The target is an F-box associated domain-containing protein from Caenorhabditis remanei.

Target sequence: MEPAFPLFRLPKNVIIEVIKKFPLRQFKKVLKSFNAPSELYLYRNPFEGACQIQQIFIQNFEMISFYDVYSLDDMLSINIEIVNFTHPISQKQFNQILKHWIRGSNPRVEDMSLSINKTDFVREKVYLNGIKCIEMSEETKRKIRRKHYQPLYVDMIQIRRKDGTSAVIATEYSENILGLHFIVLY

Starting minibinder sequence: MILTEKEFFEELARILKKAQKEKSETTLEFPMIKDDGTILLPEITAKFDKKAKLKRVILDILN

All structures and binding outcomes described here are computed rather than measured.

Trial 1 makes the mutations A13K/F30V in the starting binder, and predicted binding is improved. Binder position 13, in the helix, only grazes target V30 and F34 as either alanine or lysine, while loop position 30 has no steady contact with the target before or after. The contacts do not explain the gain, and neither mutation can be credited alone. Both are kept in the template, the best design so far, on which each new trial is built.

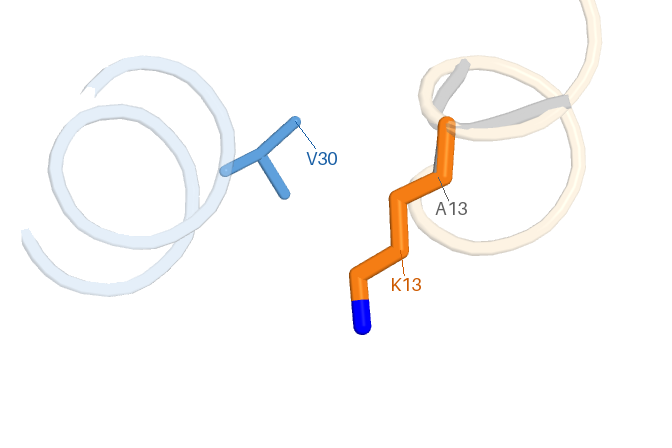
A13K near target V30, with the old binder laid onto the new pose, the old side chain in gray, the new one in orange and the target in blue. The close-ups each come from a single predicted structure, whose polar contacts are dashed; a bond that most other predictions lack is treated as absent in the text.

Trial 2, L16M/Q20K, leaves predicted binding essentially unchanged. Both helix positions rest against target F34, and the new side chains do the same. Methionine and the hydrocarbon part of lysine can plausibly cover an aromatic ring about as well as the residues they replace. The template stays as it is.

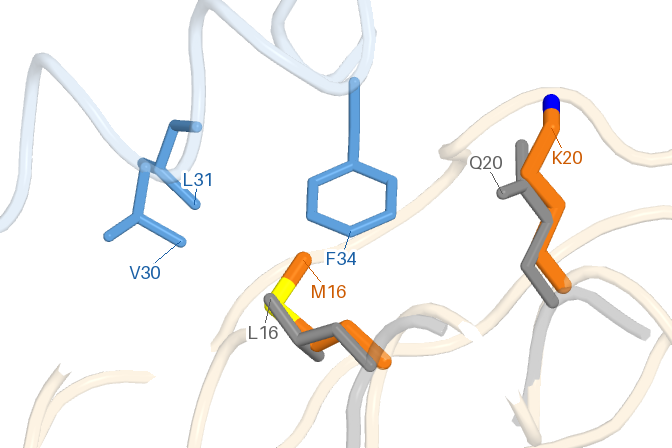
L16M/Q20K with target V30, L31 and F34.

In trial 3, L16F is computed to be about neutral. The larger ring keeps the contact with target F34 and also reaches target V30, while hydrogen bonds from binder D60 and L62 to target R44 disappear. Position 16 seems to accept several hydrophobic shapes, but the added contact brings no net benefit, and leucine stays.

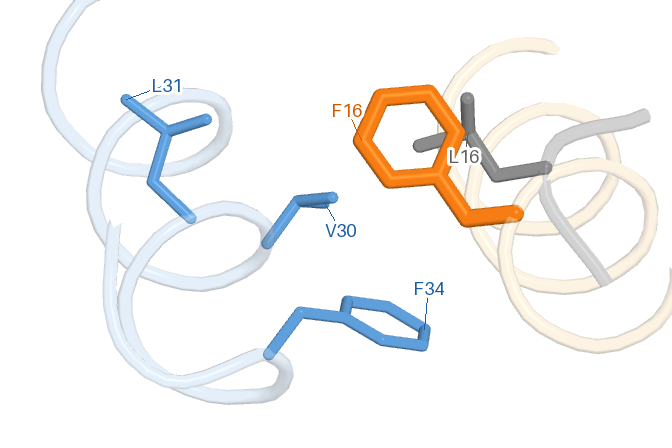
L16F beside target V30, L31 and F34.

Trial 4 introduces L40F and gives a large predicted loss. Binder L40, in strand 3, lies against target F22; phenylalanine touches both that residue and target K21. The backbone hydrogen bond from binder L62 to target R44 goes, but it also went in the neutral trials. The ring may suit this spot poorly, although the contacts do not account for so large an effect.

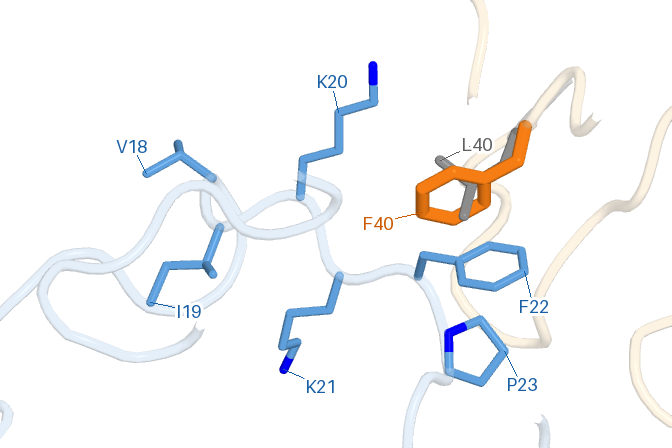
L40F with the target segment from V18 to P23.

With V57A/D60R, trial 5 is predicted to bind far worse. In the template, V57 of strand 5 forms backbone hydrogen bonds with target E39 and Y41 and sets its side chain among target L31, P37 and L40. Binder D60 touches target Y43 and hydrogen-bonds to the backbone of target R44. The variant cannot be placed reliably on the target. Alanine would remove hydrophobic packing, and arginine would bring a positive charge near target R44, so either could be responsible.

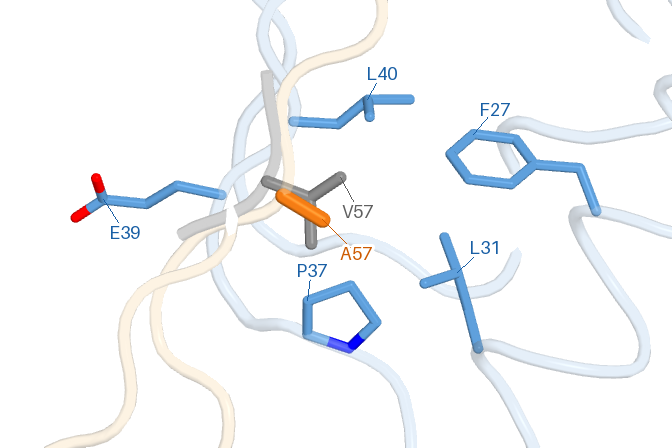
V57A, laid onto the template's pose, with target F27, L31, P37, E39 and L40.

Trial 6 tests V57Y alone, and predicted binding is sharply reduced. Tyrosine retains valine's backbone bonds and packing partners and adds target F27. However, binder F9, L12 and I44 all lose their contact with that same F27. A likely reading is that the bulky ring crowds them out, so that one residue gains a contact at the expense of the surrounding hydrophobic cluster.

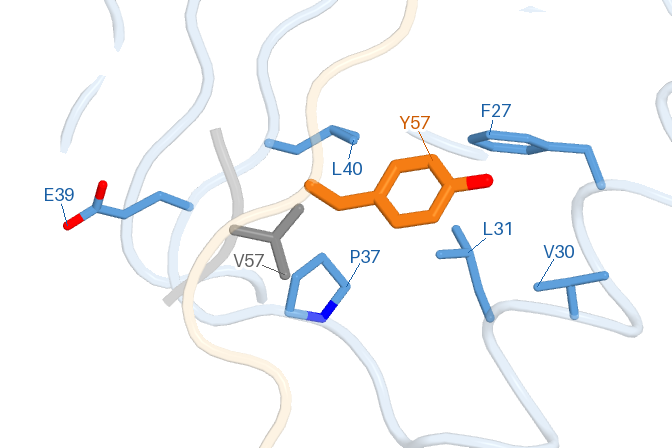
V57Y among target F27, V30, L31, P37, E39 and L40.

Trial 7, K55Y, makes little difference to predicted binding. Binder K55, in strand 5, has backbone hydrogen bonds with target S38 and E39 and a salt bridge to E39, whereas tyrosine only brushes target A36 and P37. The pose shifts: binder L40 moves from target F22 to target E17, V18 and K21, and binder F9 and F48 let go of target F22 and F34, respectively. The new contacts may offset the lost ones. The template keeps K55.

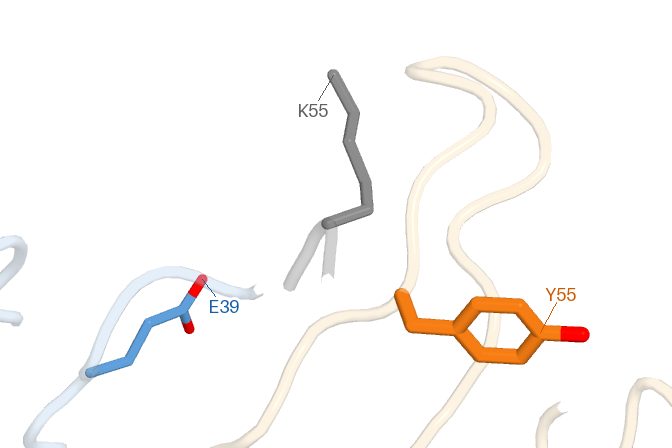
K55Y and target E39.

In trial 8, L12V/N63Y is computed to be unfavorable. Binder L12 extends from the helix to target F27 and V30, but the shorter valine scarcely reaches V30. Position 63, at the binder's end, makes no lasting contact in either form, and binder D60 and L62 lose their bonds to target R44. Reduced reach at position 12 is a plausible cause, though the trial does not isolate it.

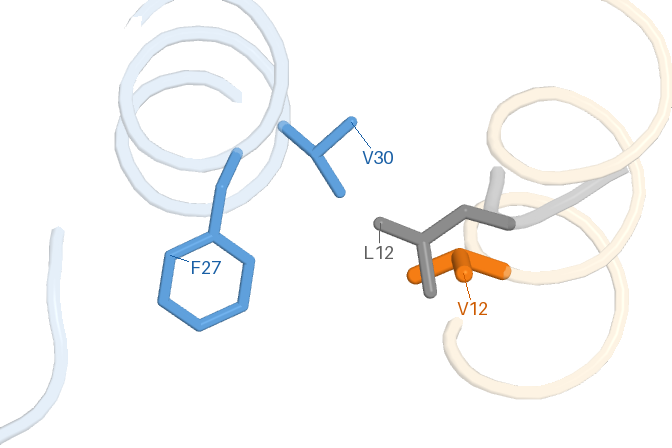
L12V with target F27 and V30.

Trial 9 combines Q20L/L54I, for a large predicted loss. In the template, helix residue Q20 touches target F34, and loop residue L54 touches target F34 and P37. No dependable pose emerges for the variant. Isoleucine branches closer to the backbone than leucine and might disturb the loop leading into strand 5, but Q20L may contribute as well.

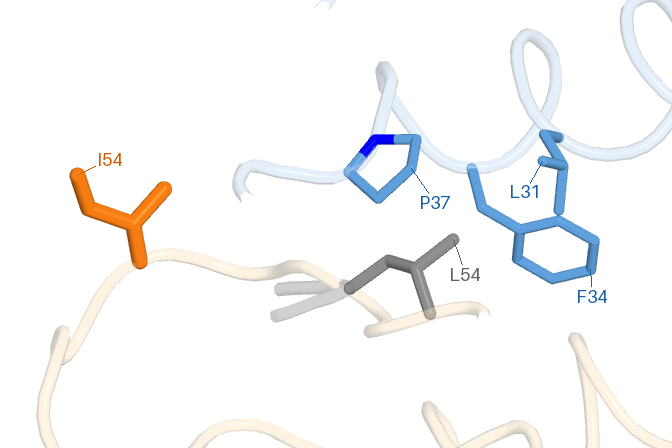
L54I, laid onto the template's pose, with target L31, F34 and P37.

Trial 10, M1G/T38S, is predicted to bind much worse. Binder position 1 has no stable target contact either way. In strand 3, T38 rests on target V18, while serine, lacking the methyl group, only skims target K20. Binder K34 gains a contact with target K20, but binder L59 leaves target P46, and the D60 and L62 bonds to target R44 are lost. These scattered changes do not clearly explain the size of the loss.

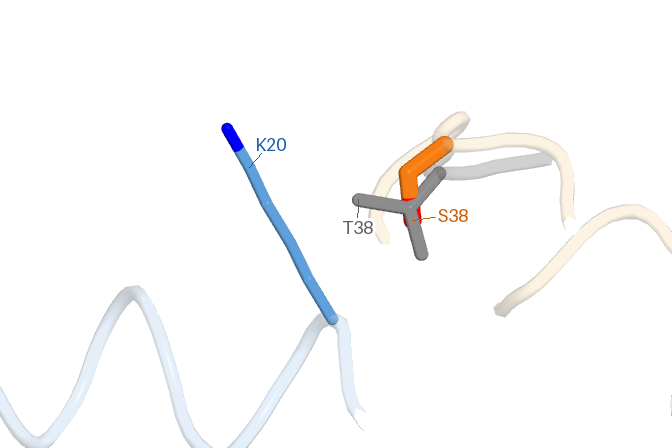
T38S near target K20, with the old binder laid onto the new pose.

For trial 11, I44F/I58L, predicted binding is reduced. Binder I44, in strand 4, contacts target F27, and phenylalanine adds target L31. In strand 5, position 58 lies against target Y41 and Y43 as either residue. The ring may crowd the hydrophobic cluster, or leucine may support the strand less well than the beta-branched isoleucine; the two effects cannot be separated here.

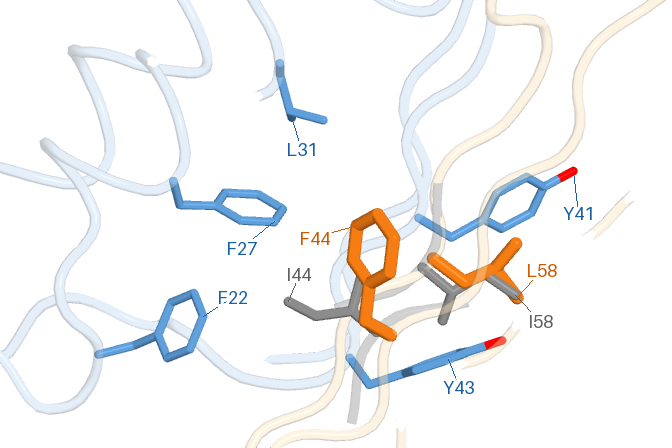
I44F/I58L with target F22, F27, L31, Y41 and Y43.

Trial 12 makes L59N, and the result is a predicted loss. Binder L59, in strand 5, pairs its backbone with target Y41 and Y43 and nestles against target F22, F27, L42 and P46. Asparagine preserves the backbone bonds but gives up F22 and P46. A small polar amide is probably a poor match for this nonpolar pocket, even with the strand pairing intact.

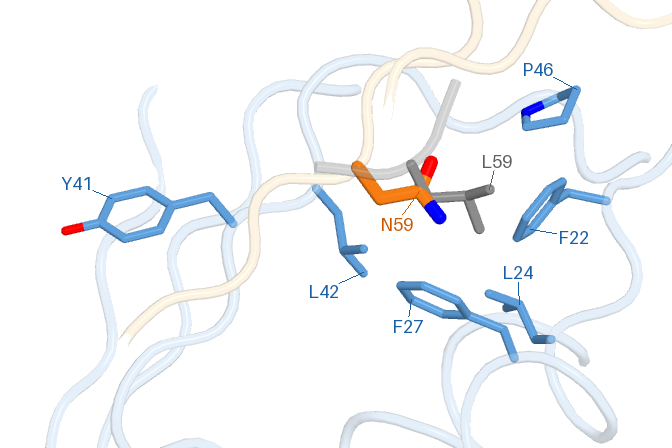
L59N among target F22, L24, F27, Y41, L42 and P46.

Trial 13 puts L59F at the same position, and it is computed to be unfavorable too. Phenylalanine keeps all of leucine's packing partners and backbone bonds, so the contacts offer no clear reason. Together with the asparagine result, this suggests that the pocket selects for size and shape as well as hydrophobicity.

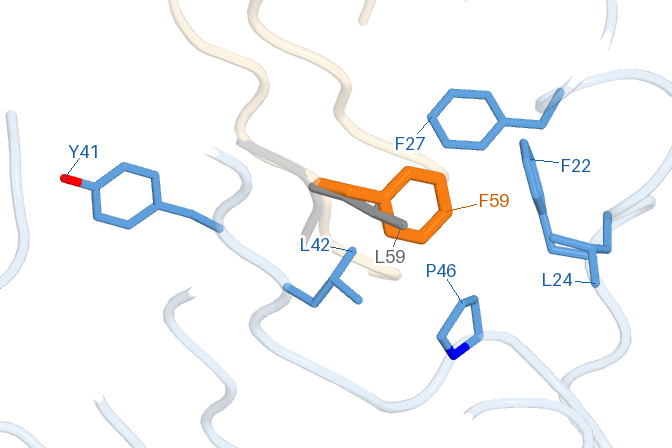
L59F among target F22, L24, F27, Y41, L42 and P46.

Trial 14 introduces L54F and gives a predicted gain. Leucine in this binder loop touches target F34 and P37. Phenylalanine keeps both, extends to target L31 and A36, and gains a backbone hydrogen bond with target S38. The ring appears to fill available space and may settle the loop against the target. That seems to outweigh the loss of binder Q20's contact with target F34 and of the D60 and L62 bonds to target R44. L54F joins the template.

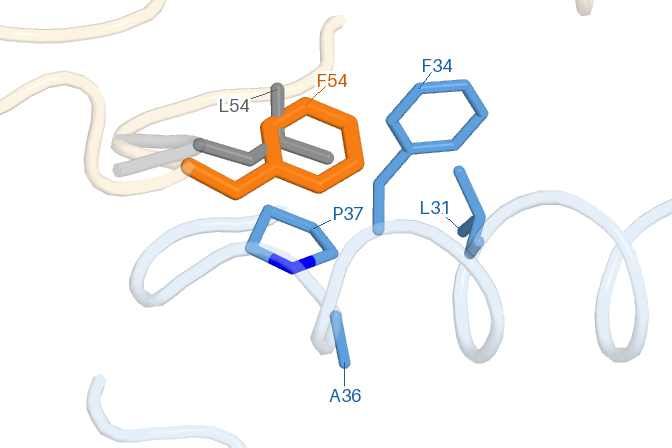
L54F with target L31, F34, A36 and P37.

In trial 15, K17Y greatly reduces predicted binding. Binder K17 lies against target F34 from the helix, and the variant has no trustworthy pose from which to read new contacts. Perhaps a rigid ring cannot fit where the flexible lysine chain does.

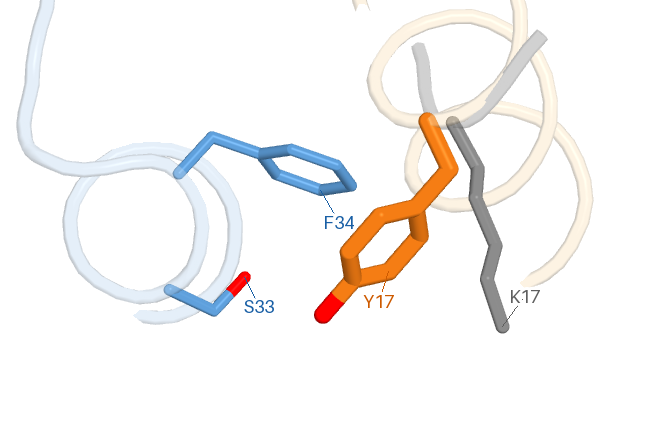
K17Y, laid onto the template's pose, with target S33 and F34.

Trial 16, L16R/L59M, is computed to be strongly unfavorable. In the template, L16 covers target F34 and L59 occupies the pocket of target F22, F27, L42 and P46; the variant's placement is uncertain. Arginine puts a charge where hydrophobic replacements were tolerated, and methionine alters a position already seen to be sensitive. Either or both could do the damage.

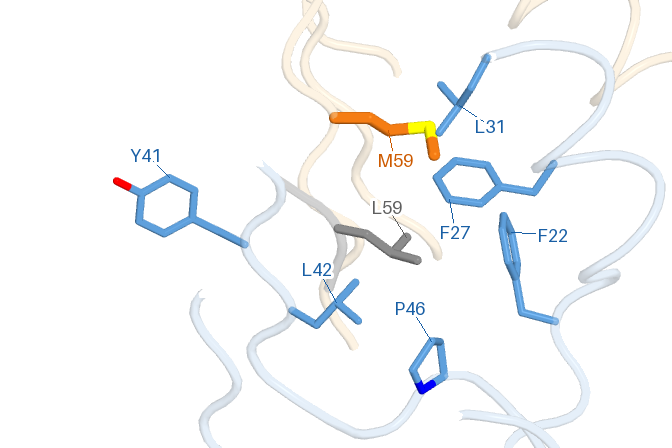
L59M, laid onto the template's pose, with target F22, F27, L31, Y41, L42 and P46.

With K17R/K55G, trial 17 is predicted to bind far worse. Again, the complex cannot be modelled with confidence. Arginine changes the side chain resting on target F34. Glycine removes the charge that pairs with target E39 and may loosen the backbone that bonds to target S38 and E39. Since K55Y gave up the salt bridge at no clear cost, losing that bridge is unlikely to be the whole explanation.

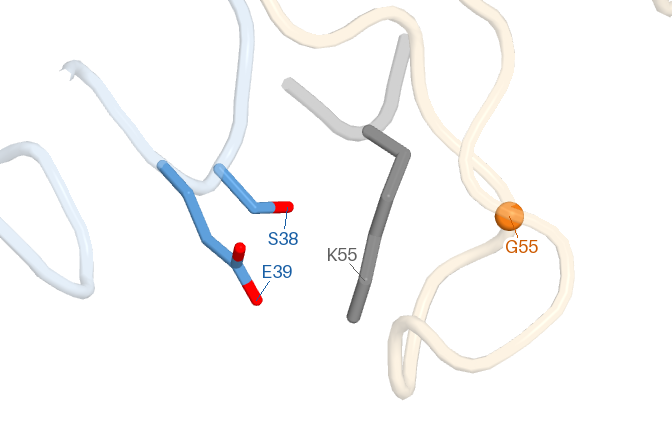
K55G, laid onto the template's pose, with target S38 and E39.

The best design overall is the template from trial 14, carrying A13K/F30V/L54F. It is predicted to bind far better than the starting design, and its interface is modelled with confidence.

Final sequence: MILTEKEFFEELKRILKKAQKEKSETTLEVPMIKDDGTILLPEITAKFDKKAKFKRVILDILN

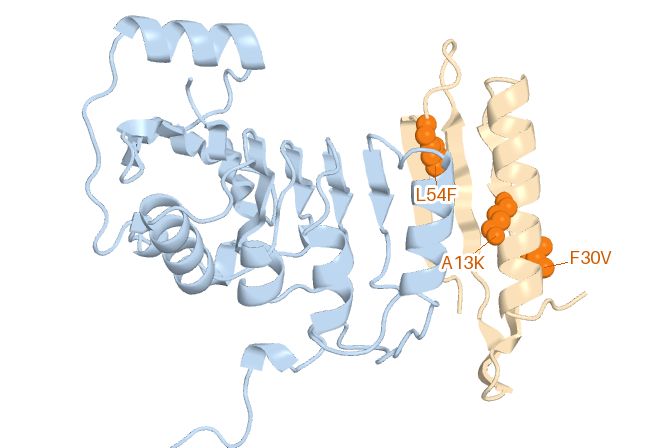
The whole final complex, with the target in pale blue, the binder in pale orange and the A13K/F30V/L54F side chains as orange spheres.

For this target, the predictions favor a binder strand that pairs its backbone with target S38, E39, Y41 and Y43. Along that strand, they favor moderately sized aliphatic side chains: valine at 57 against target P37 and L40, and leucine at 59 in the pocket of target F22, F27, L42 and P46. In the final model, binder I58 covers target Y41 and Y43, binder K55 and R56 form salt bridges with target E39, and binder D60 forms one with target R44.

The predictions also favor hydrophobic cover for the neighboring target surface. Binder F9, L12 and I44 gather around target F27, binder L40 meets target F22, and a nonpolar residue at 16 joins K17 against target F34. Phenylalanine at binder position 54, reaching target L31, F34, A36 and P37, is the one mutation with a predicted gain on its own.

Extra bulk is otherwise seldom rewarded. The predictions argue against the aromatic replacements tried at binder positions 17, 40, 57 and 59, and against a polar residue at 59. Less certainly, because the mutations came in pairs, they discourage shortening binder residues 12, 38 or 57, or placing phenylalanine at 44, isoleucine at 54, glycine at 55 or arginine at 16 or 60.